Fitting a two-helix minibinder to an HI0074 family protein

The chemical problem at this site is to cover a long, largely hydrophobic stretch of helices while accommodating the polar and charged groups along its edges. Burying aromatic and aliphatic side chains is generally favorable, but a polar group shut away from water needs a partner. The target is a bacterial nucleotidyltransferase substrate binding protein of the HI0074 family, and the binder has 63 residues arranged in two helices. All structures here are computed, and every effect on binding is a prediction model's judgment of the interface, not a measurement.

Target sequence: MVQQDIRWIQRFSNYRKALAKLSQAMAIMSEQLAFNDGVDELLQEGMIQRFEYTHELAWKVMKDYAEYQGYTDIRSSRDAIRKALEMGLIDDKQWTETIEARNLTSHNHDNDVVSEEKMQSLNTPSLFD

Starting binder: MEEEIKYAKLLLKILELNLEIFKSFISLLKAYKKGDKKEFEKAYKKIKKLEKKLTKAIDKILQ

The two are predicted to dock like this:
Amino acid sequence: MVQQDIRWIQRFSNYRKALAKLSQAMAIMSEQLAFNDGVDELLQEGMIQRFEYTHELAWKVMKDYAEYQGYTDIRSSRDAIRKALEMGLIDDKQWTETIEARNLTSHNHDNDVVSEEKMQSLNTPSLFD
Amino acid sequence: MEEEIKYAKLLLKILELNLEIFKSFISLLKAYKKGDKKEFEKAYKKIKKLEKKLTKAIDKILQ
């Protein structure tokens, strides 16, 4: 009873599956390095979505572990990473850089047709403060 | 108590490996967007190696 139903441990079953799917997507992309048209776009989106899901599982493991230890007020990926650093569960600010990388990949996979007006307003670098 | 320390050590290892995978995946995406097949393959090989280690560590936690 003490070891069962420990949430951060149970989450790893899904995590292992997510890693396998990410690995599968990368293998397909490795075989198709002659990148062309809509097939390449679909494969790229698939890789990005698997990266996003794997990243989400990782910071949620940090959150679940911190909550298991009695901490509260962990509401975001940034909170989870900060608490994990404080607890010594991770030791490098590079984890916060993964948040920025994820945000960058999420912004860039929007539908080009729907976001055409947004892309025109973002054409200039003046939006990067 | 002994088992919690064991799981904490495994979790540390898993998160270390996971960070390296994320960094290599970003390199892989950049290579893909540039059409740089050489850099893509390099990042892919590194991720495969790290994934094997990560899977072994996860298996220990789940057993």

Each mutant is made from the running best, initially the starting binder, and compared with it. Edited positions belong to the binder, and the residues they touch belong to the target.

The first mutant combines Glu3Ala, Tyr7Lys and Ile58Val. On the first helix, Glu3 grazes Gln3 and Tyr7 rests on Trp8 and Ile9, while Ile58 on the second helix meets Phe12. The mutant underperforms in silico and is discarded. Ala3 has no lasting contact, Lys7 only brushes Trp8, and Val58 still meets Phe12. Thinner hydrophobic cover at this end of the site may be responsible, though the edits cannot be separated.

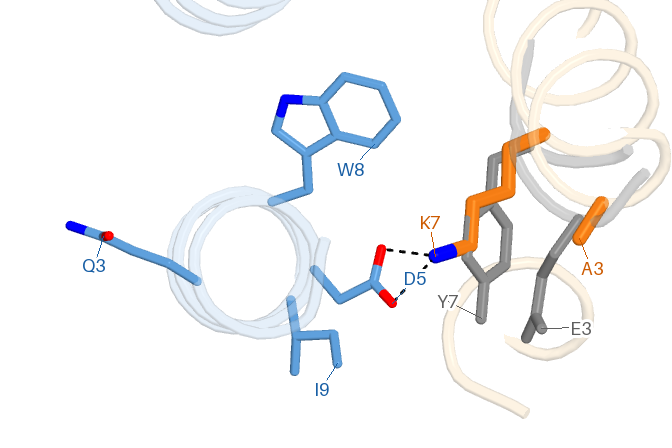
Tyr7Lys and Glu3Ala beside the target's Gln3, Trp8 and Ile9, with old side chains in gray, new ones in orange and target residues in blue. Dashes in these pictures mark polar contacts in a single prediction; the discussion ignores those that don't recur across predictions.

Leu12Lys and Lys33Asn both alter the first helix, where Leu12 lies against Leu89 and Lys33 makes slight contact with Gln44. The pair outperforms in silico and becomes the running best. Lys12 forms a salt bridge with Asp91 and a hydrogen bond to the Gly88 backbone, while Asn33 lies against Met119 and bonds to its backbone. A positive charge plausibly suits this acidic loop, but either edit could supply the gain.

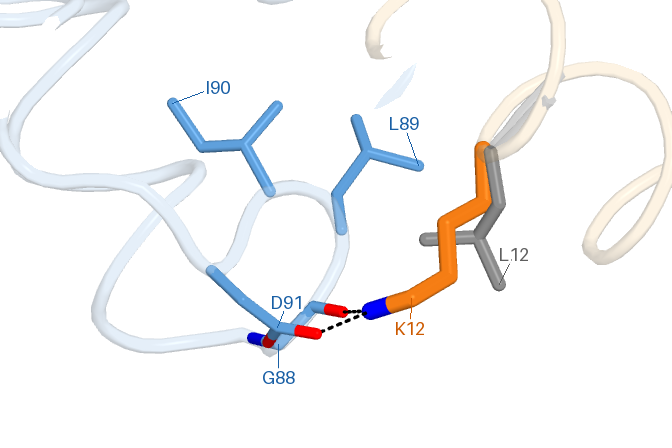
Leu12Lys near the target's Gly88, Leu89 and Asp91.

The next mutant carries Leu11Asn, Leu15Ile and Lys23Glu. Leu11 sits among Trp8, Phe12, Tyr65 and Leu89, and Leu15 among Met62, Leu89, Ile90 and Trp95. Lys23 hydrogen-bonds to Gln94 and touches Phe128. In silico, the mutant underperforms by a wide margin and is rejected. The model cannot place it reliably, so its contacts are unknown. An amide in an aromatic pocket is a likely liability, although the altered branching at 15 and reversed charge at 23 may contribute.

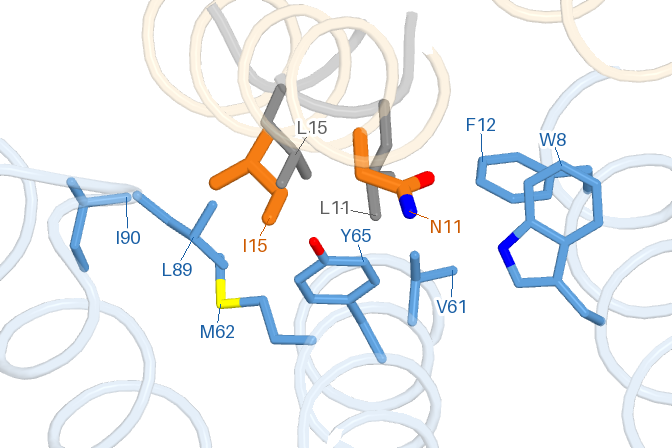
Leu11Asn and Leu15Ile with the target's Trp8, Phe12, Met62, Tyr65, Leu89 and Ile90.

Tyr7Trp enlarges a ring that now touches Gln3 and Trp8, and Tyr44Ala removes one that covers Met26, Ala27 and Ser30 from the second helix. Computed performance is about level, so the running best stands. Trp7 adds contact with Ile9, whereas Ala44 scarcely reaches Met26. A gain may offset a loss, or neither position may matter much.

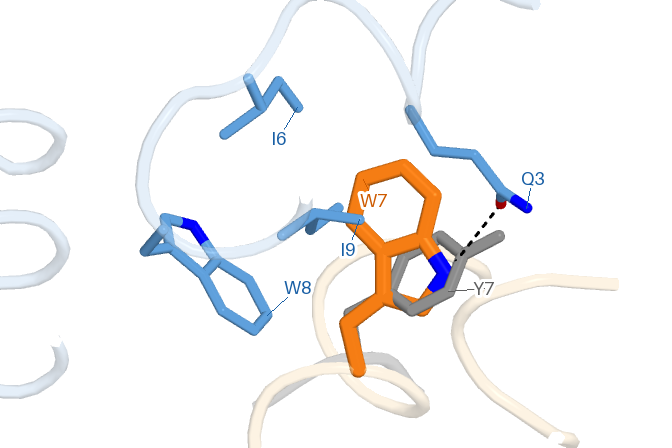
Tyr7Trp beside the target's Gln3, Trp8 and Ile9.

Ile26Pro, Asn33Lys and Leu62Lys follow. Ile26 contacts Ala101 and Phe128, and Asn33 engages Met119. Leu62, near the binder's C-terminus, lies on Ile9 and Phe12 and bonds through its backbone to Gln4. This combination underperforms in silico and is dropped. Pro26 and Lys62 make no persistent contacts, and Lys33 settles against Gln44. Proline probably disturbs the helix, and lysine is likely a poor substitute on a hydrophobic patch.

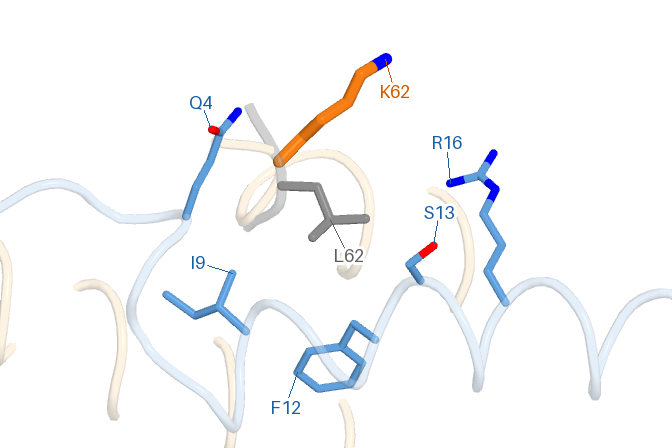
Leu62Lys near the target's Gln4, Ile9 and Phe12.

Another mutant joins Tyr32Arg, Leu54Glu and Ile58Leu. Tyr32, late in the first helix, touches Met29, Phe35, Asp40 and Gln44, with a hydrogen bond to the Asp40 backbone. On the second helix, Leu54 touches Leu19, and Ile58 touches Phe12 and Tyr15. The mutant roughly ties the running best in silico and is not adopted. Arg32 gains a salt bridge to Asp40 and a hydrogen bond to Gln44, Glu54 bonds to Tyr15, and Leu58 lies on Phe12 and Arg16. The new polar bonds may merely repay the lost hydrophobic contact.

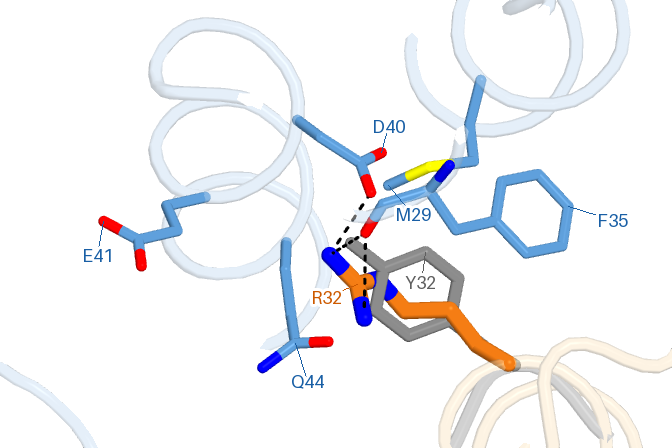
Tyr32Arg among the target's Met29, Phe35, Asp40 and Gln44.

Glu51Gln neutralizes a second-helix side chain that hydrogen-bonds to Ser23, while Leu62Val shortens the one on Ile9 and Phe12. Together they underperform in silico, and neither is kept. Gln51 preserves its bond and adds another to the Leu19 backbone, but Val62 retains only Ile9. Lost reach toward Phe12 is a plausible cause, though the charge at 51 could also matter.

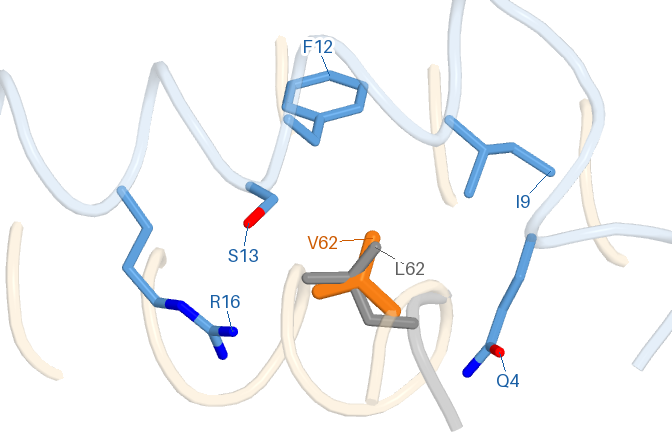
Leu62Val near the target's Ile9 and Phe12.

Leu11Gln, Leu29Tyr and Glu51Tyr are then made together. Leu11 occupies its aromatic pocket, Leu29 on the same helix contacts Met119 and Leu122, and Glu51 bonds to Ser23. The mutant underperforms severely in silico and is abandoned. Gln11 keeps Trp8 and Phe12 but loses Tyr65 and Leu89. Tyr29 meets Gln44, Ile48 and Leu122, and Tyr51 lies over Leu19, Ala20 and Ser23 without the hydrogen bond. As with asparagine, a polar group at 11 is suspect, but the tyrosines may share the blame.

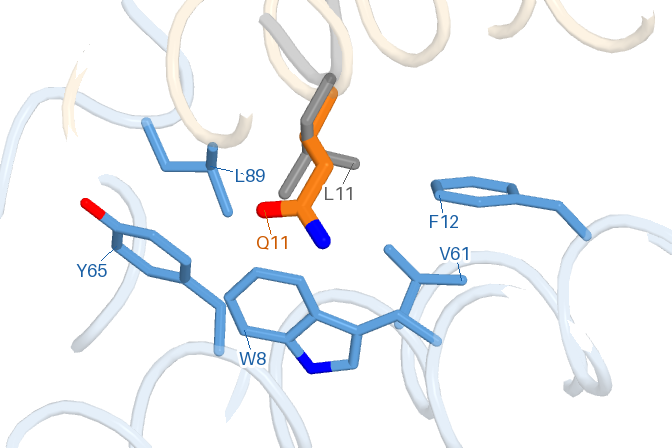
Leu11Gln with the target's Trp8, Phe12, Tyr65 and Leu89.

Tyr7Gln replaces the ring beside Gln3 and Trp8, and Ile26Lys replaces the side chain against Ala101 and Phe128. This mutant outperforms in silico, and both edits pass into the running best. Gln7 touches only Trp8, Lys26 has no consistent partner, and the binder's Phe22 and Phe25 lose some contacts. The contacts do not explain the improvement.

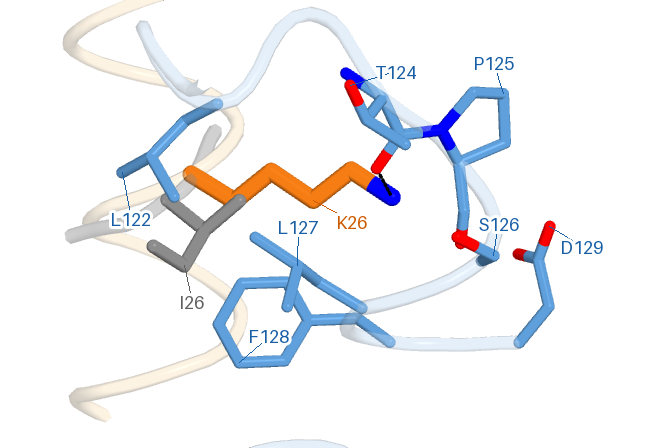
Ile26Lys near the target's C-terminal residues, including Leu122, Phe128 and Asp129.

Lys26Asn changes that unpartnered lysine, and Leu62Ile moves the branch point of the side chain on Ile9 and Phe12. The result underperforms in silico, leaving the running best unchanged. Asn26 grazes Ala101, and Ile62 only skims Ile9, Phe12 and Arg16. Together with the valine result, this suggests that branching near the backbone fits poorly at 62, although asparagine's low helix propensity is another candidate.

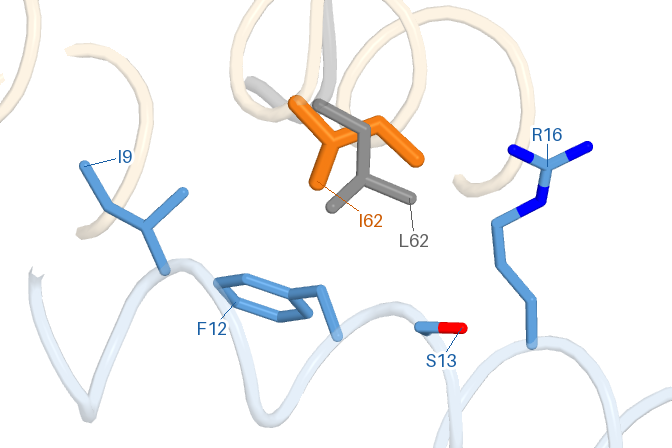
Leu62Ile beside the target's Ile9, Phe12 and Arg16.

Asn18Thr is paired with Tyr44Phe. Asn18, midway along the first helix, bonds to Tyr15 and touches Trp95, while Tyr44 covers Met26, Ala27 and Ser30. In silico the pair outperforms the running best and replaces it. Both new residues keep the same partners, and the binder's Phe22 regains Thr54 and Ala58. Each edit reduces polarity while preserving the interactions, which may make burial less costly.

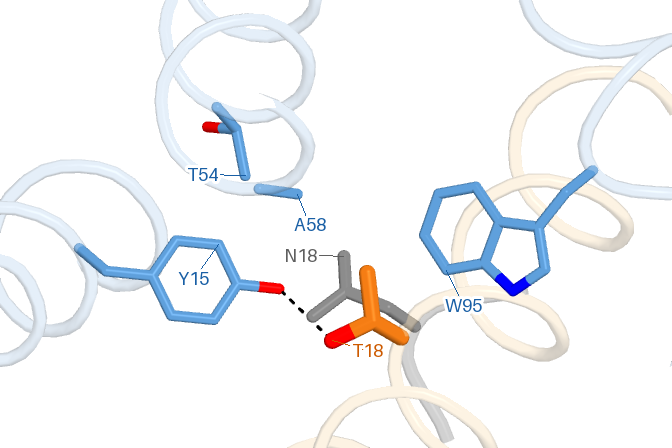
Asn18Thr near the target's Tyr15 and Trp95.

Tyr32Asn and Asn33Asp alter neighbors at the end of the first helix. Tyr32 contacts Met29, Phe35, Gln44 and the Asp40 backbone, and Asn33 now bonds to Gln44. The predicted interface is essentially as good as before, and the edits are not retained. Asn32 still touches Met29, and both new residues hydrogen-bond to Gln44. As the arginine mutant suggested, this edge seems not to require a ring at 32.

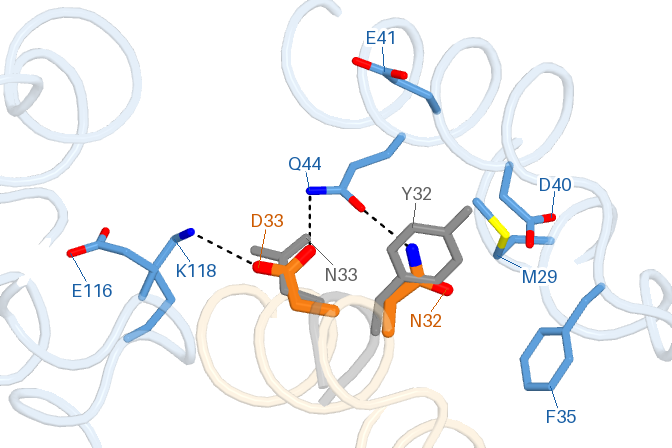
Tyr32Asn and Asn33Asp near the target's Met29, Phe35, Asp40 and Gln44.

Lys37His and Leu54Trp both fall on the second helix. Lys37 touches Phe35 and bonds to the Gln32 backbone, while Leu54 lies on Tyr15 and Leu19. The mutant markedly underperforms in silico and is set aside. His37 shifts to Leu33 and bonds to its backbone. Trp54 adds Arg16 to its partners, but the binder's Ile58 loses Tyr15. The indole may crowd the helices apart, though a cost from histidine cannot be excluded.

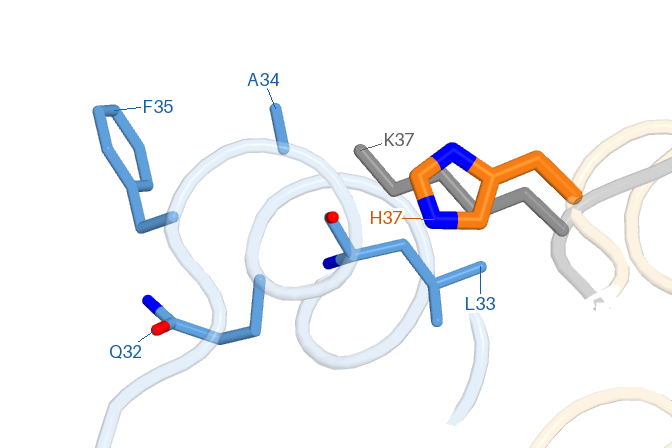
Lys37His beside the target's Gln32, Leu33 and Phe35.

Phe40Tyr, Leu54Val and Ala57Leu lie along the same helix. Phe40 contacts Met29, Ser30 and Phe35, Leu54 contacts Tyr15 and Leu19, and Ala57 has no regular partner. The mutant outperforms in silico, so all three edits are carried forward. Tyr40 hydrogen-bonds to the Met26 backbone and rests on Met29, Ser30 and Leu33. Val54 keeps only Leu19, and Leu57 remains unengaged. The new bond may help, as may a compact residue at 54, but neither is tested alone.

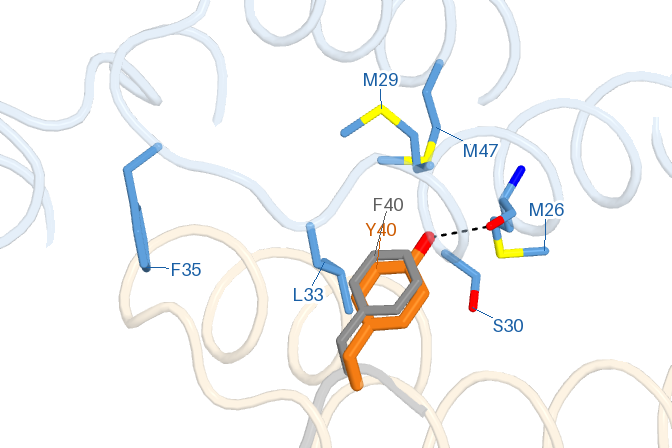
Phe40Tyr among the target's Met26, Met29, Ser30, Leu33 and Phe35.

Ala8Val enlarges a first-helix residue that just reaches Tyr65, and Ala43Ser changes a second-helix residue with no stable contact. The mutant holds about even in silico and is not taken up. Val8 sits more fully against Tyr65, and Ser43 remains unengaged. The binder's Lys12 loses its bonds to Gly88 and Asp91, while its Glu16 no longer lies close to the like charge of Asp91. These changes may cancel.

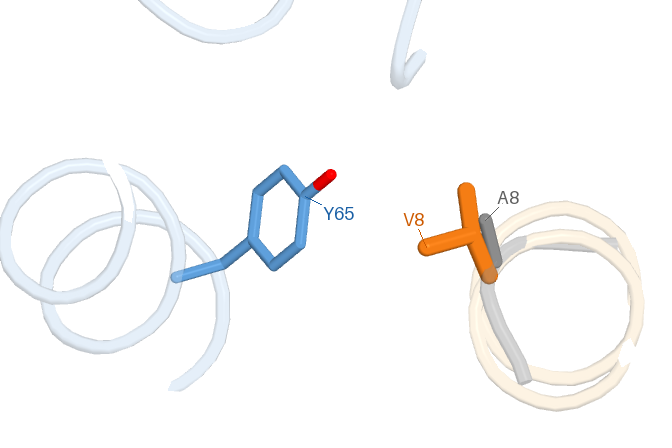
Ala8Val beside the target's Tyr65.

Leu11Phe and Leu29Met keep both positions hydrophobic. Leu11 contacts Trp8, Phe12, Tyr65 and Leu89, and Leu29 now contacts Ile48 and Leu104. The mutant underperforms in silico, and both leucines stay. Phe11 keeps every partner and adds Val61, while Met29 touches Gln44, Met47 and Ile48 but loses Leu104. Extra contact need not mean better fit: the ring may be too bulky, or methionine too flexible.

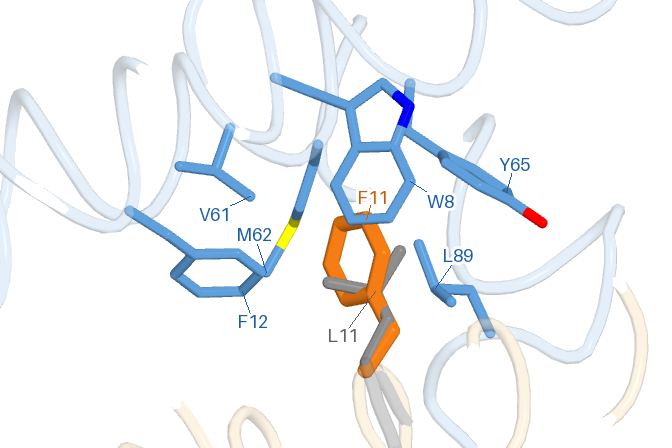
Leu11Phe with the target's Trp8, Phe12, Val61, Tyr65 and Leu89.

The best design overall is therefore the mutant that introduced Phe40Tyr, Leu54Val and Ala57Leu, which also inherits Tyr7Gln, Leu12Lys, Asn18Thr, Ile26Lys, Lys33Asn and Tyr44Phe. It far outperforms the start in silico, with a confidently predicted interface.

Final binder: MEEEIKQAKLLKKILELTLEIFKSFKSLLKAYNKGDKKEYEKAFKKIKKLEKKVTKLIDKILQ

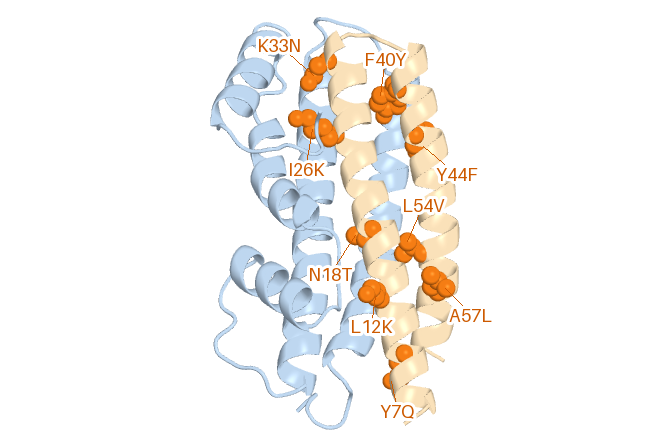
The whole final complex, with the target in pale blue, the binder in pale orange and side chains that differ from the start as orange spheres.

For this target, the predictions favor a continuous hydrophobic stripe on the binder's first helix. Leu11 and Leu15 cover the patch formed by the target's Trp8, Phe12, Tyr65, Leu89 and Trp95. The binder's Phe22 and Phe25 flank the target's Phe51, and its Leu29 meets Ile48 and Leu104. These phenylalanines were never edited, so their role is inferred from contacts alone. On the second helix, the predictions favor a compact residue at 54, with Ile58 and Leu62 against the target's Phe12.

The favored polar side chains have specific target partners: Lys12 with Asp91, Thr18 with Tyr15, Tyr40 with the Met26 backbone, and Glu51 with Ser23. Binder positions 7, 32, 33 and 44 accept varied chemistry. The predictions argue most strongly against combinations containing an amide at 11 or tryptophan at 54, and also against those with proline at 26 or a replacement for leucine at 11, 29 or 62. Because edits always came in groups, these preferences are inferences, but they point to matched shape and polarity over the sheer extent of contact.